The target is gas vesicle protein GvpR from Desulfosporosinus.

Target sequence: MDIQQLVNDVKTFFQSVLEKEANVIGVRRRENGWTVHVETIEDSDYQRRRALDDVVGIYEVEVSGTREILGYKRISLRERDEIGQIDGEDF

Starting minibinder sequence: SIATAQVTIPEEVDHYERGEQVMLELLARYGVTPDSDYEMNFFFRYSKKKRTWTIRVVLRIFNQ

Folding the sequences together gives this model.
Amino acid sequence: MDIQQLVNDVKTFFQSVLEKEANVIGVRRRENGWTVHVETIEDSDYQRRRALDDVVGIYEVEVSGTREILGYKRISLRERDEIGQIDGEDF
Amino acid sequence: SIATAQVTIPEEVDHYERGEQVMLELLARYGVTPDSDYEMNFFFRYSKKKRTWTIRVVLRIFNQ
């Protein structure tokens, strides 16, 4: 099952390389590979000091057809009370 | 074509893990293969009043 393997590969990349807990929130199949959207909890001393809600980073990750991570970028930051709201979906 | 699944779970259940299970079930139900042209999106909403997460998974299949 390639989707489960893809999800695991992306999570492993974020954990081992970026030291971030990451959860996949979107997958788009491309001609050769995938575009994956990932949600991370951004830990900081500021949040611990003030006991504020977590800040969530949203990343776009490009993955090759052989499941190699080609690149990533953070496309958004938001407070956790709106976690998972994307793409104009009314929910 | 578009397929949607939605579940509401208690706050103590891991909503990311449950969302993954829902995704796998949806993919299997609609016969998505590695070669299918598709997009999958997850949406999570927390209710403080109910102490629940609602998970919505949307599958779009483009090459039908």

All structures and binding outcomes here are computed predictions rather than measurements.

Does Y16S+R56W impair binding to the target? Yes, predicted binding is impaired. In the starting design, binder Tyr16 lies against target Asn23 and Glu39 and hydrogen-bonds to the latter, while binder Arg56 forms a salt bridge with target Glu89, bonds to the Asp90 backbone and rests on Phe91. Serine lacks tyrosine's reach and tryptophan lacks arginine's charge, so either swap could be responsible. The variant cannot be placed reliably on the target, and the start remains the working design.

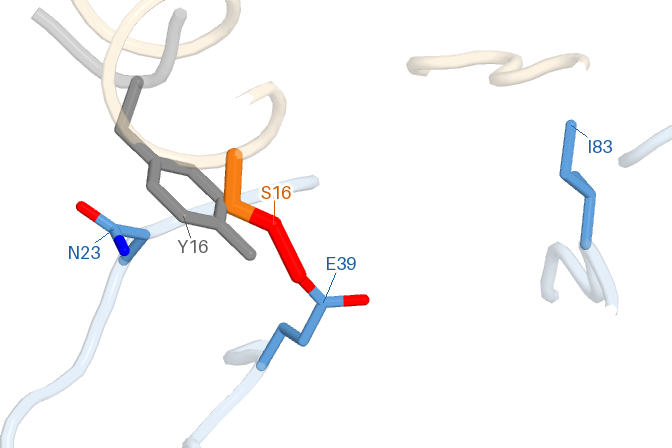
Y16S near target Asn23, Glu39 and Ile83, with the old side chain gray, the new one orange and target residues blue. In every panel, a dashed line is a polar contact in that particular model; the text goes by what most predictions agree on, which may be fewer bonds.

How does F42Y fare compared with the working design? It is predicted to fare worse. Phe42, on the binder's second strand, pairs backbone to backbone with target Ile25 and packs against it. With tyrosine, no dependable complex emerges, perhaps because the added hydroxyl is poorly accommodated beside this nonpolar residue.

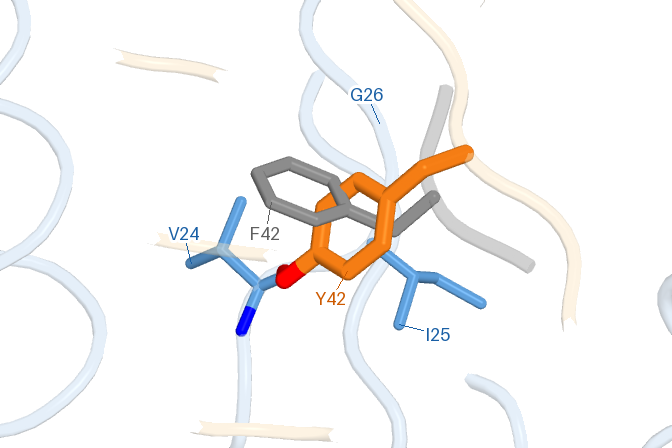
F42Y beside target Val24, Ile25 and Gly26.

With F42W, does the binder become less sticky? No, it is predicted to be about equally sticky. Binder Trp42 keeps the backbone bond to target Ile25 and spreads across Val24 through Val27, while binder Lys48 gains contact with target Glu82. The wider contact brings no clear benefit, and the swap is not kept.

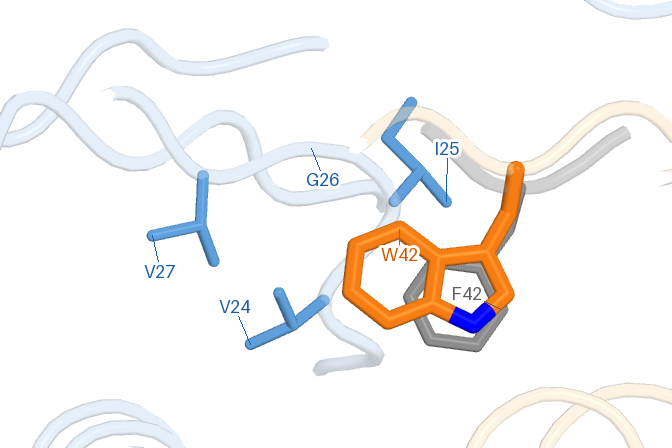
F42W along target Val24, Ile25, Gly26 and Val27.

Does R60K impair binding? No, predicted binding is left essentially intact. Neither arginine nor lysine at this position on the binder's third strand touches the target consistently, and the positive charge is conserved. The working design keeps Arg60.

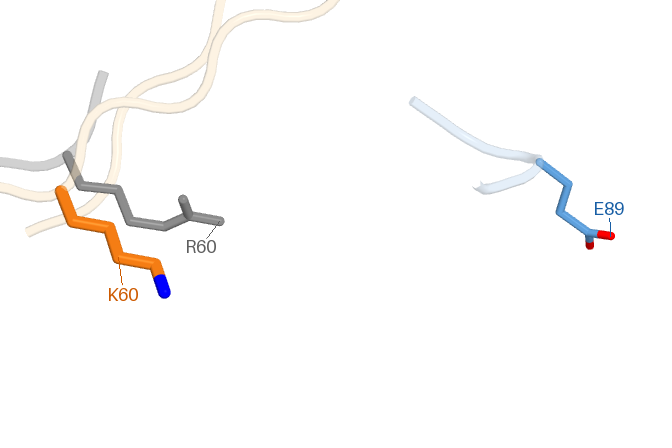
R60K shown with target Glu89.

How does F44M compare with the working design? It is expected to fare worse. Binder Phe44, on the second strand, only grazes target Ile25 and Phe91, yet the methionine variant has no well-defined placement. Such light contacts do not explain the loss, though the rigid ring may support the binder's own fold better than a flexible chain does.

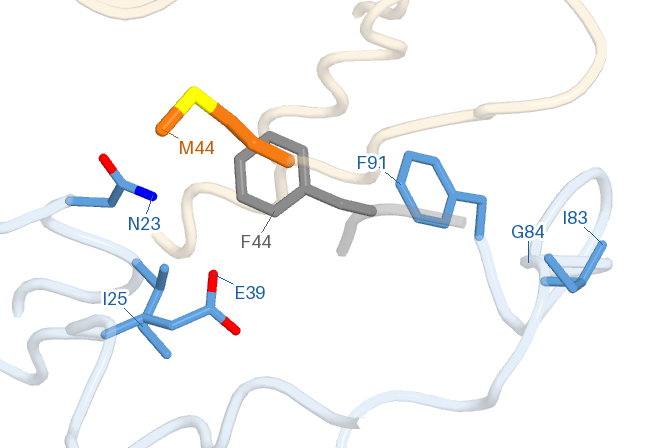
F44M with surrounding target residues, including Ile25, Ile83 and Phe91.

Does Y16F make the binder less sticky? Yes, it is less sticky in the prediction. Phenylalanine keeps the ring at this position on the binder's helix but lacks the hydroxyl that bonds to target Glu39. The resulting complex is too uncertain to read, but since only the hydroxyl is removed, its hydrogen bonding probably matters.

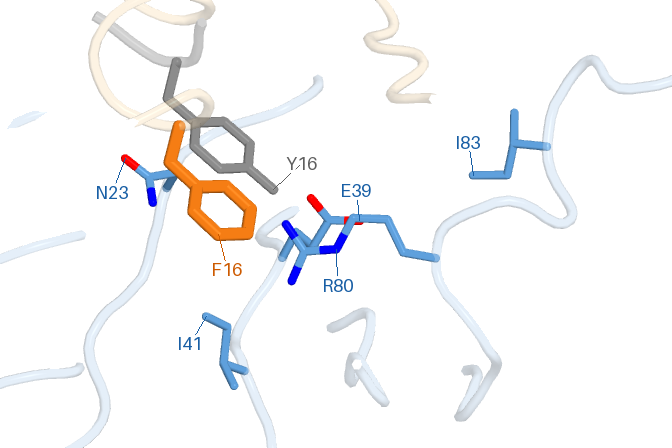
Y16F among target Asn23, Glu39, Ile41, Arg80 and Ile83.

Does F42I impair binding? No, it greatly improves predicted binding, and this variant becomes the working design. Binder Ile42 makes the same backbone bond and packing contact with target Ile25 as Phe42, so the contacts alone do not explain the gain. One plausible reason is that isoleucine, nonpolar and branched at its beta carbon, favors an extended backbone and steadies the pairing of binder and target strands. Size alone is an unlikely explanation, since tryptophan does about as well as phenylalanine.

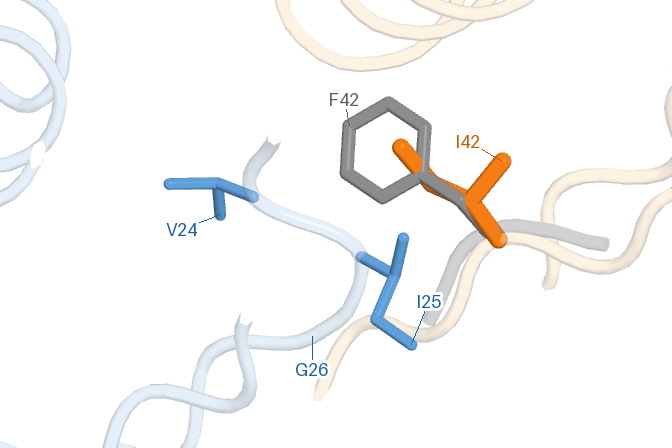
F42I beside target Val24, Ile25 and Gly26.

How does H15M+L24F fare against the working design? It is predicted to fare better, and both helix swaps are carried forward. Binder Leu24 touches only target Gln4, whereas Phe24 also reaches Ile3 and Val7, covering more nonpolar surface on the target's helix. Binder Met15, like the histidine it replaces, just brushes target Arg80. The contacts change more visibly at position 24, but the swaps arrive together and neither can take sole credit.

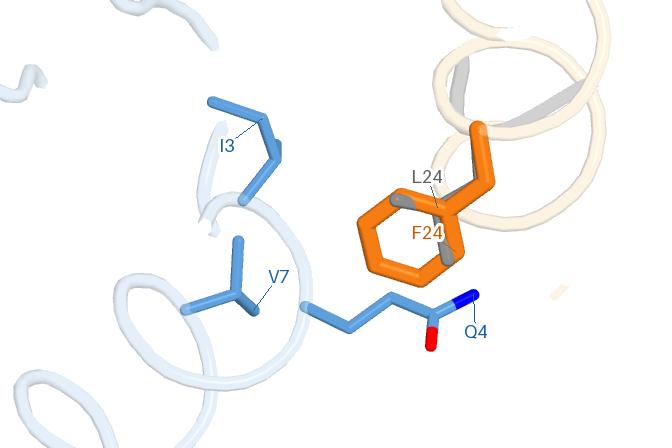
L24F facing target Ile3, Gln4 and Val7.

With M15A, does the binder lose stickiness? Yes, it is modelled as less sticky. Binder Ala15 gives up methionine's faint contact with target Arg80, and binder Pro34 shifts from target Asp2 to Met1. A longer side chain may be useful at this edge of the interface, although such small changes are thin evidence for a cause. The binder retains Met15.

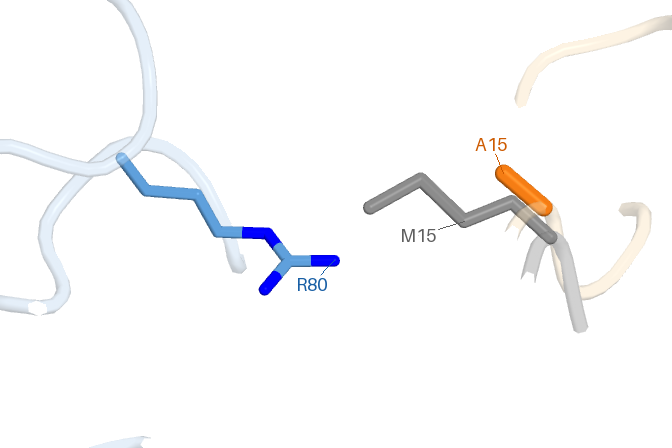
M15A near target Arg80.

Does E20W impair binding? Yes, predicted binding is severely impaired. Glu20, on the binder's helix, forms a salt bridge with target Lys11. Tryptophan instead lies against target Lys11 and Asn23 and hydrogen-bonds to the Val24 backbone. These new contacts apparently cannot make up for losing the negative charge opposite the lysine.

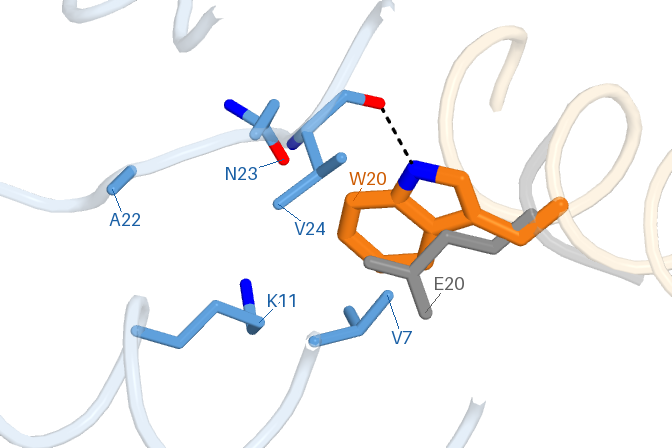
E20W with target Val7, Lys11, Ala22, Asn23 and Val24.

How does Y16F fare when made in the present working design? It fares far worse in the prediction. Here binder Tyr16 hydrogen-bonds to target Arg80 as well as Glu39, and without its hydroxyl the binder again finds no trustworthy placement. A hydroxyl can both donate and accept hydrogen bonds, which likely suits a site between acidic and basic side chains.

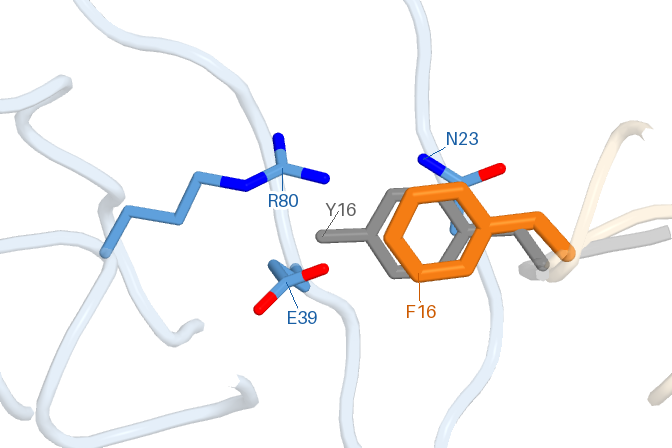
Y16F next to target Asn23, Glu39 and Arg80.

Is the binder less sticky with Y16Q+S36D? Yes, it is predicted to be much less sticky, and its position on the target is uncertain. Glutamine can form hydrogen bonds but lacks the ring that binder Tyr16 lays against target Asn23 and Glu39. Binder Ser36, in a loop, only skims target Arg29 before the swap. The other results at position 16 point toward the lost tyrosine, though a cost from binder Asp36 cannot be excluded.

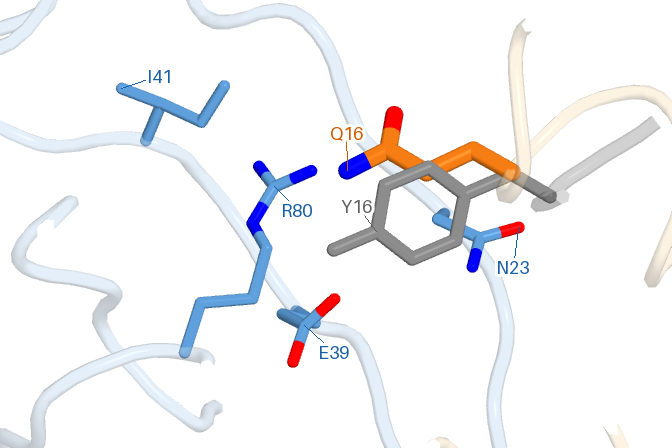
Y16Q among target Asn23, Glu39, Ile41 and Arg80.

Does Y46L weaken binding? Yes, computed binding is weaker. Tyr46, on the binder's second strand, rests against target Leu52, while leucine makes only glancing contact with target Ile86 and Asp87. Binder Pro34 also loses touch with target Asp2. The longer aromatic side chain seems to be needed to reach target Leu52, and the working design keeps it.

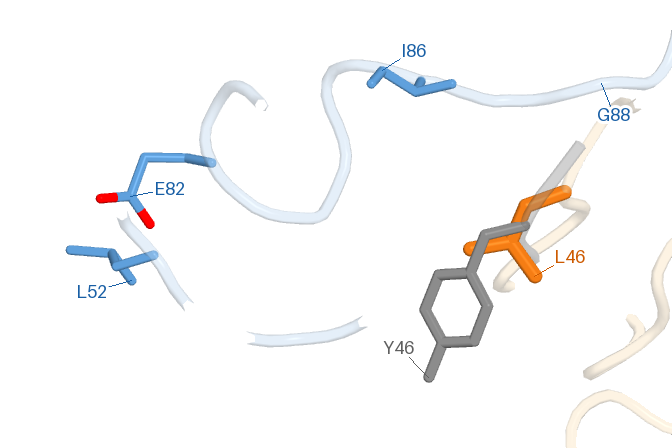
Y46L with target Leu52, Glu82, Ile86 and Gly88.

How does Y38E compare with the working design? It is predicted to fare far worse. Tyr38, on the binder's second strand, nestles against target Ile3, Val27 and Arg29 and hydrogen-bonds to Trp34. Glutamate keeps the backbone pairing with target Arg29 and touches Trp34, but loses the ring's packing, the bond to Trp34 and a backbone hydrogen bond to target Arg28. Binder Phe24 and Pro34 also lose target Ile3 and Asp2, respectively. Placing a charge in this largely nonpolar pocket is probably costly.

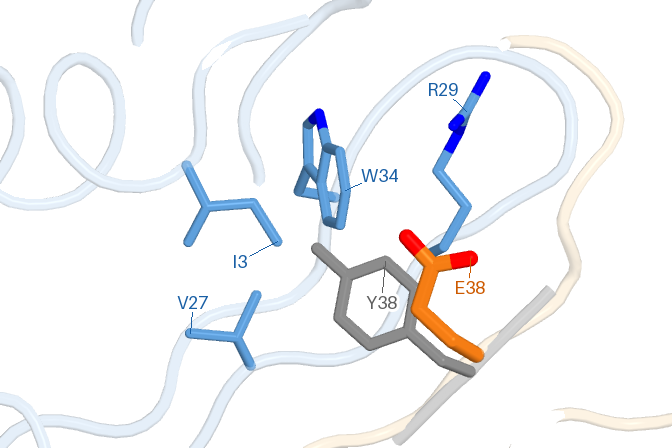
Y38E amid target Ile3, Val27, Arg29 and Trp34.

With Y38F, does the binder become less sticky? No, it is predicted to become stickier, and the swap joins the working design. Binder Phe38 preserves the backbone bonds and the packing against target Ile3, Val27 and Arg29, giving up the hydrogen bond to Trp34. Target Ile3 gains contact with binder Pro34 and loses it with binder Phe24. Unlike the hydroxyl at binder position 16, this one may not repay the cost of being taken out of water.

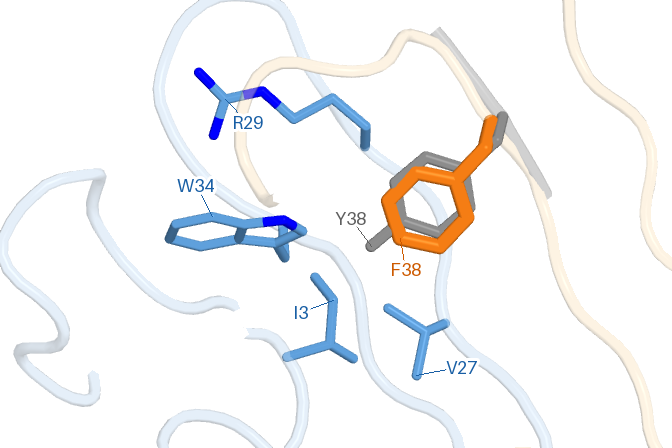
Y38F amid target Ile3, Val27, Arg29 and Trp34.

Does D37Y+Y46I impair binding? Yes, modelled binding is impaired. Binder Asp37, in a loop, forms a salt bridge with target Arg28, which tyrosine trades for contact with Arg29, Arg30 and Glu31. Binder Tyr46 touches target Leu52 and Glu82, whereas isoleucine makes no lasting contact. Binder Tyr16 also loses its bond to target Arg80, and target Ile3 passes from binder Pro34 back to Phe24. The lost charge pair, the lost ring or both could be responsible, and neither swap is kept.

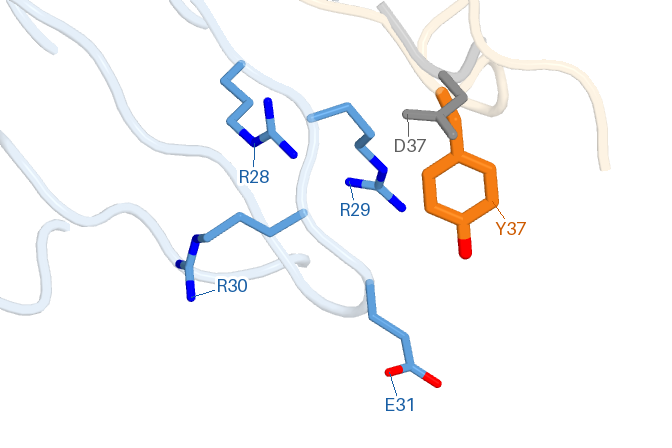
D37Y along target Arg28, Arg29, Arg30 and Glu31.

How does F38I fare beside the working design? It is expected to fare about equally, so the binder keeps Phe38. Isoleucine holds the backbone bonds to target Arg28 and Arg29 but leans on Trp34 in place of Ile3, Val27 and Arg29, and binder Pro34 loses target Ile3. Since isoleucine gives up the ring's packing at no clear cost, glutamate's poor result here more likely reflects its charge than the missing ring.

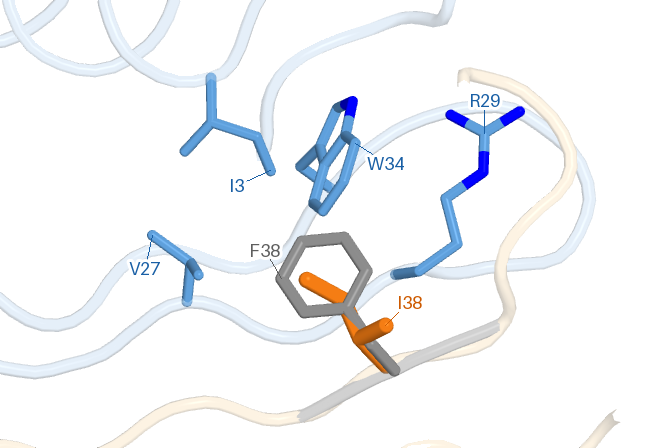
F38I amid target Ile3, Val27, Arg29 and Trp34.

Does P34E make the binder less sticky? No, predicted stickiness is about the same. Binder Pro34, in a loop, sits against target Met1, Asp2, Ile3 and Trp34. Glutamate retains only Trp34 among these and adds a backbone hydrogen bond to target Arg29. The changes may offset each other, or this loop position may contribute little. The swap is not carried forward.

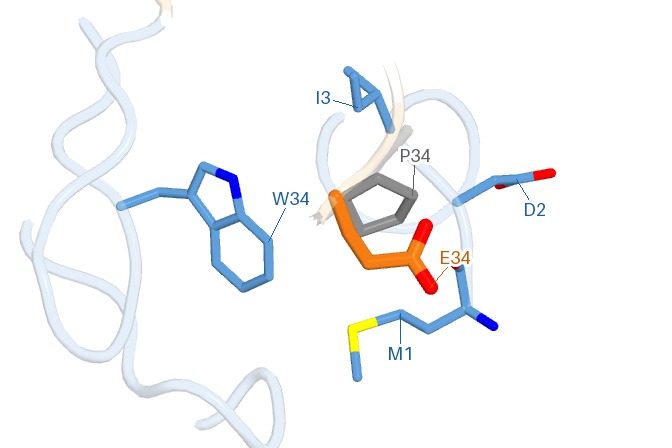
P34E near target Met1, Asp2, Ile3 and Trp34.

The best design overall carries H15M+L24F+Y38F+F42I. It is predicted to bind far better than the start, and its interface is modelled with confidence.

Final sequence: SIATAQVTIPEEVDMYERGEQVMFELLARYGVTPDSDFEMNIFFRYSKKKRTWTIRVVLRIFNQ

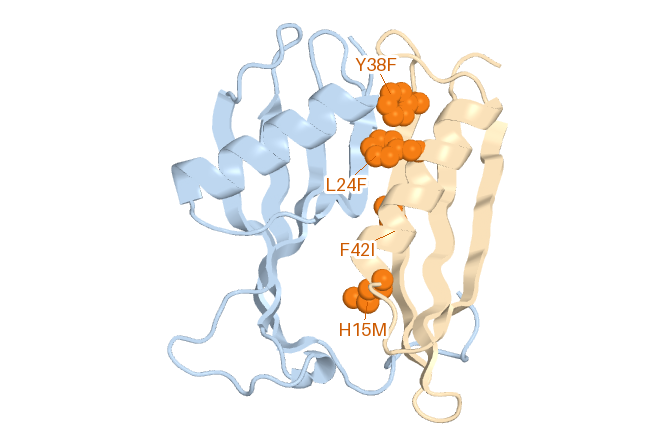
The final complex, with the target pale blue, the binder pale orange and side chains that differ from the start as orange spheres.

Against this target, the predictions favor a binder strand whose positions 38, 40 and 42 pair with the backbone of target Arg29, Val27 and Ile25. Binder position 42 does best with isoleucine, well ahead of the aromatic residues tried. Position 38 prefers a nonpolar side chain, either phenylalanine or isoleucine, and position 46 favors a tyrosine that reaches target Leu52.

On the binder's helix, the predictions favor Tyr16, with its hydroxyl bonded to target Glu39 and Arg80, and an acidic Glu20 opposite target Lys11. Binder Met15 and Phe24 help as a pair. Binder Asp37 facing target Arg28, and binder Arg56 against target Phe91, are reasonable to retain, though neither is tested alone, while binder positions 34 and 60 tolerate the swaps tried. The changes to avoid in the binder are removing the hydroxyl at 16 or adding one at 42, putting a negative charge at 38, trimming 15 to alanine, replacing the rings at 44 and 46, and trading the salt bridge at 20 for bulk.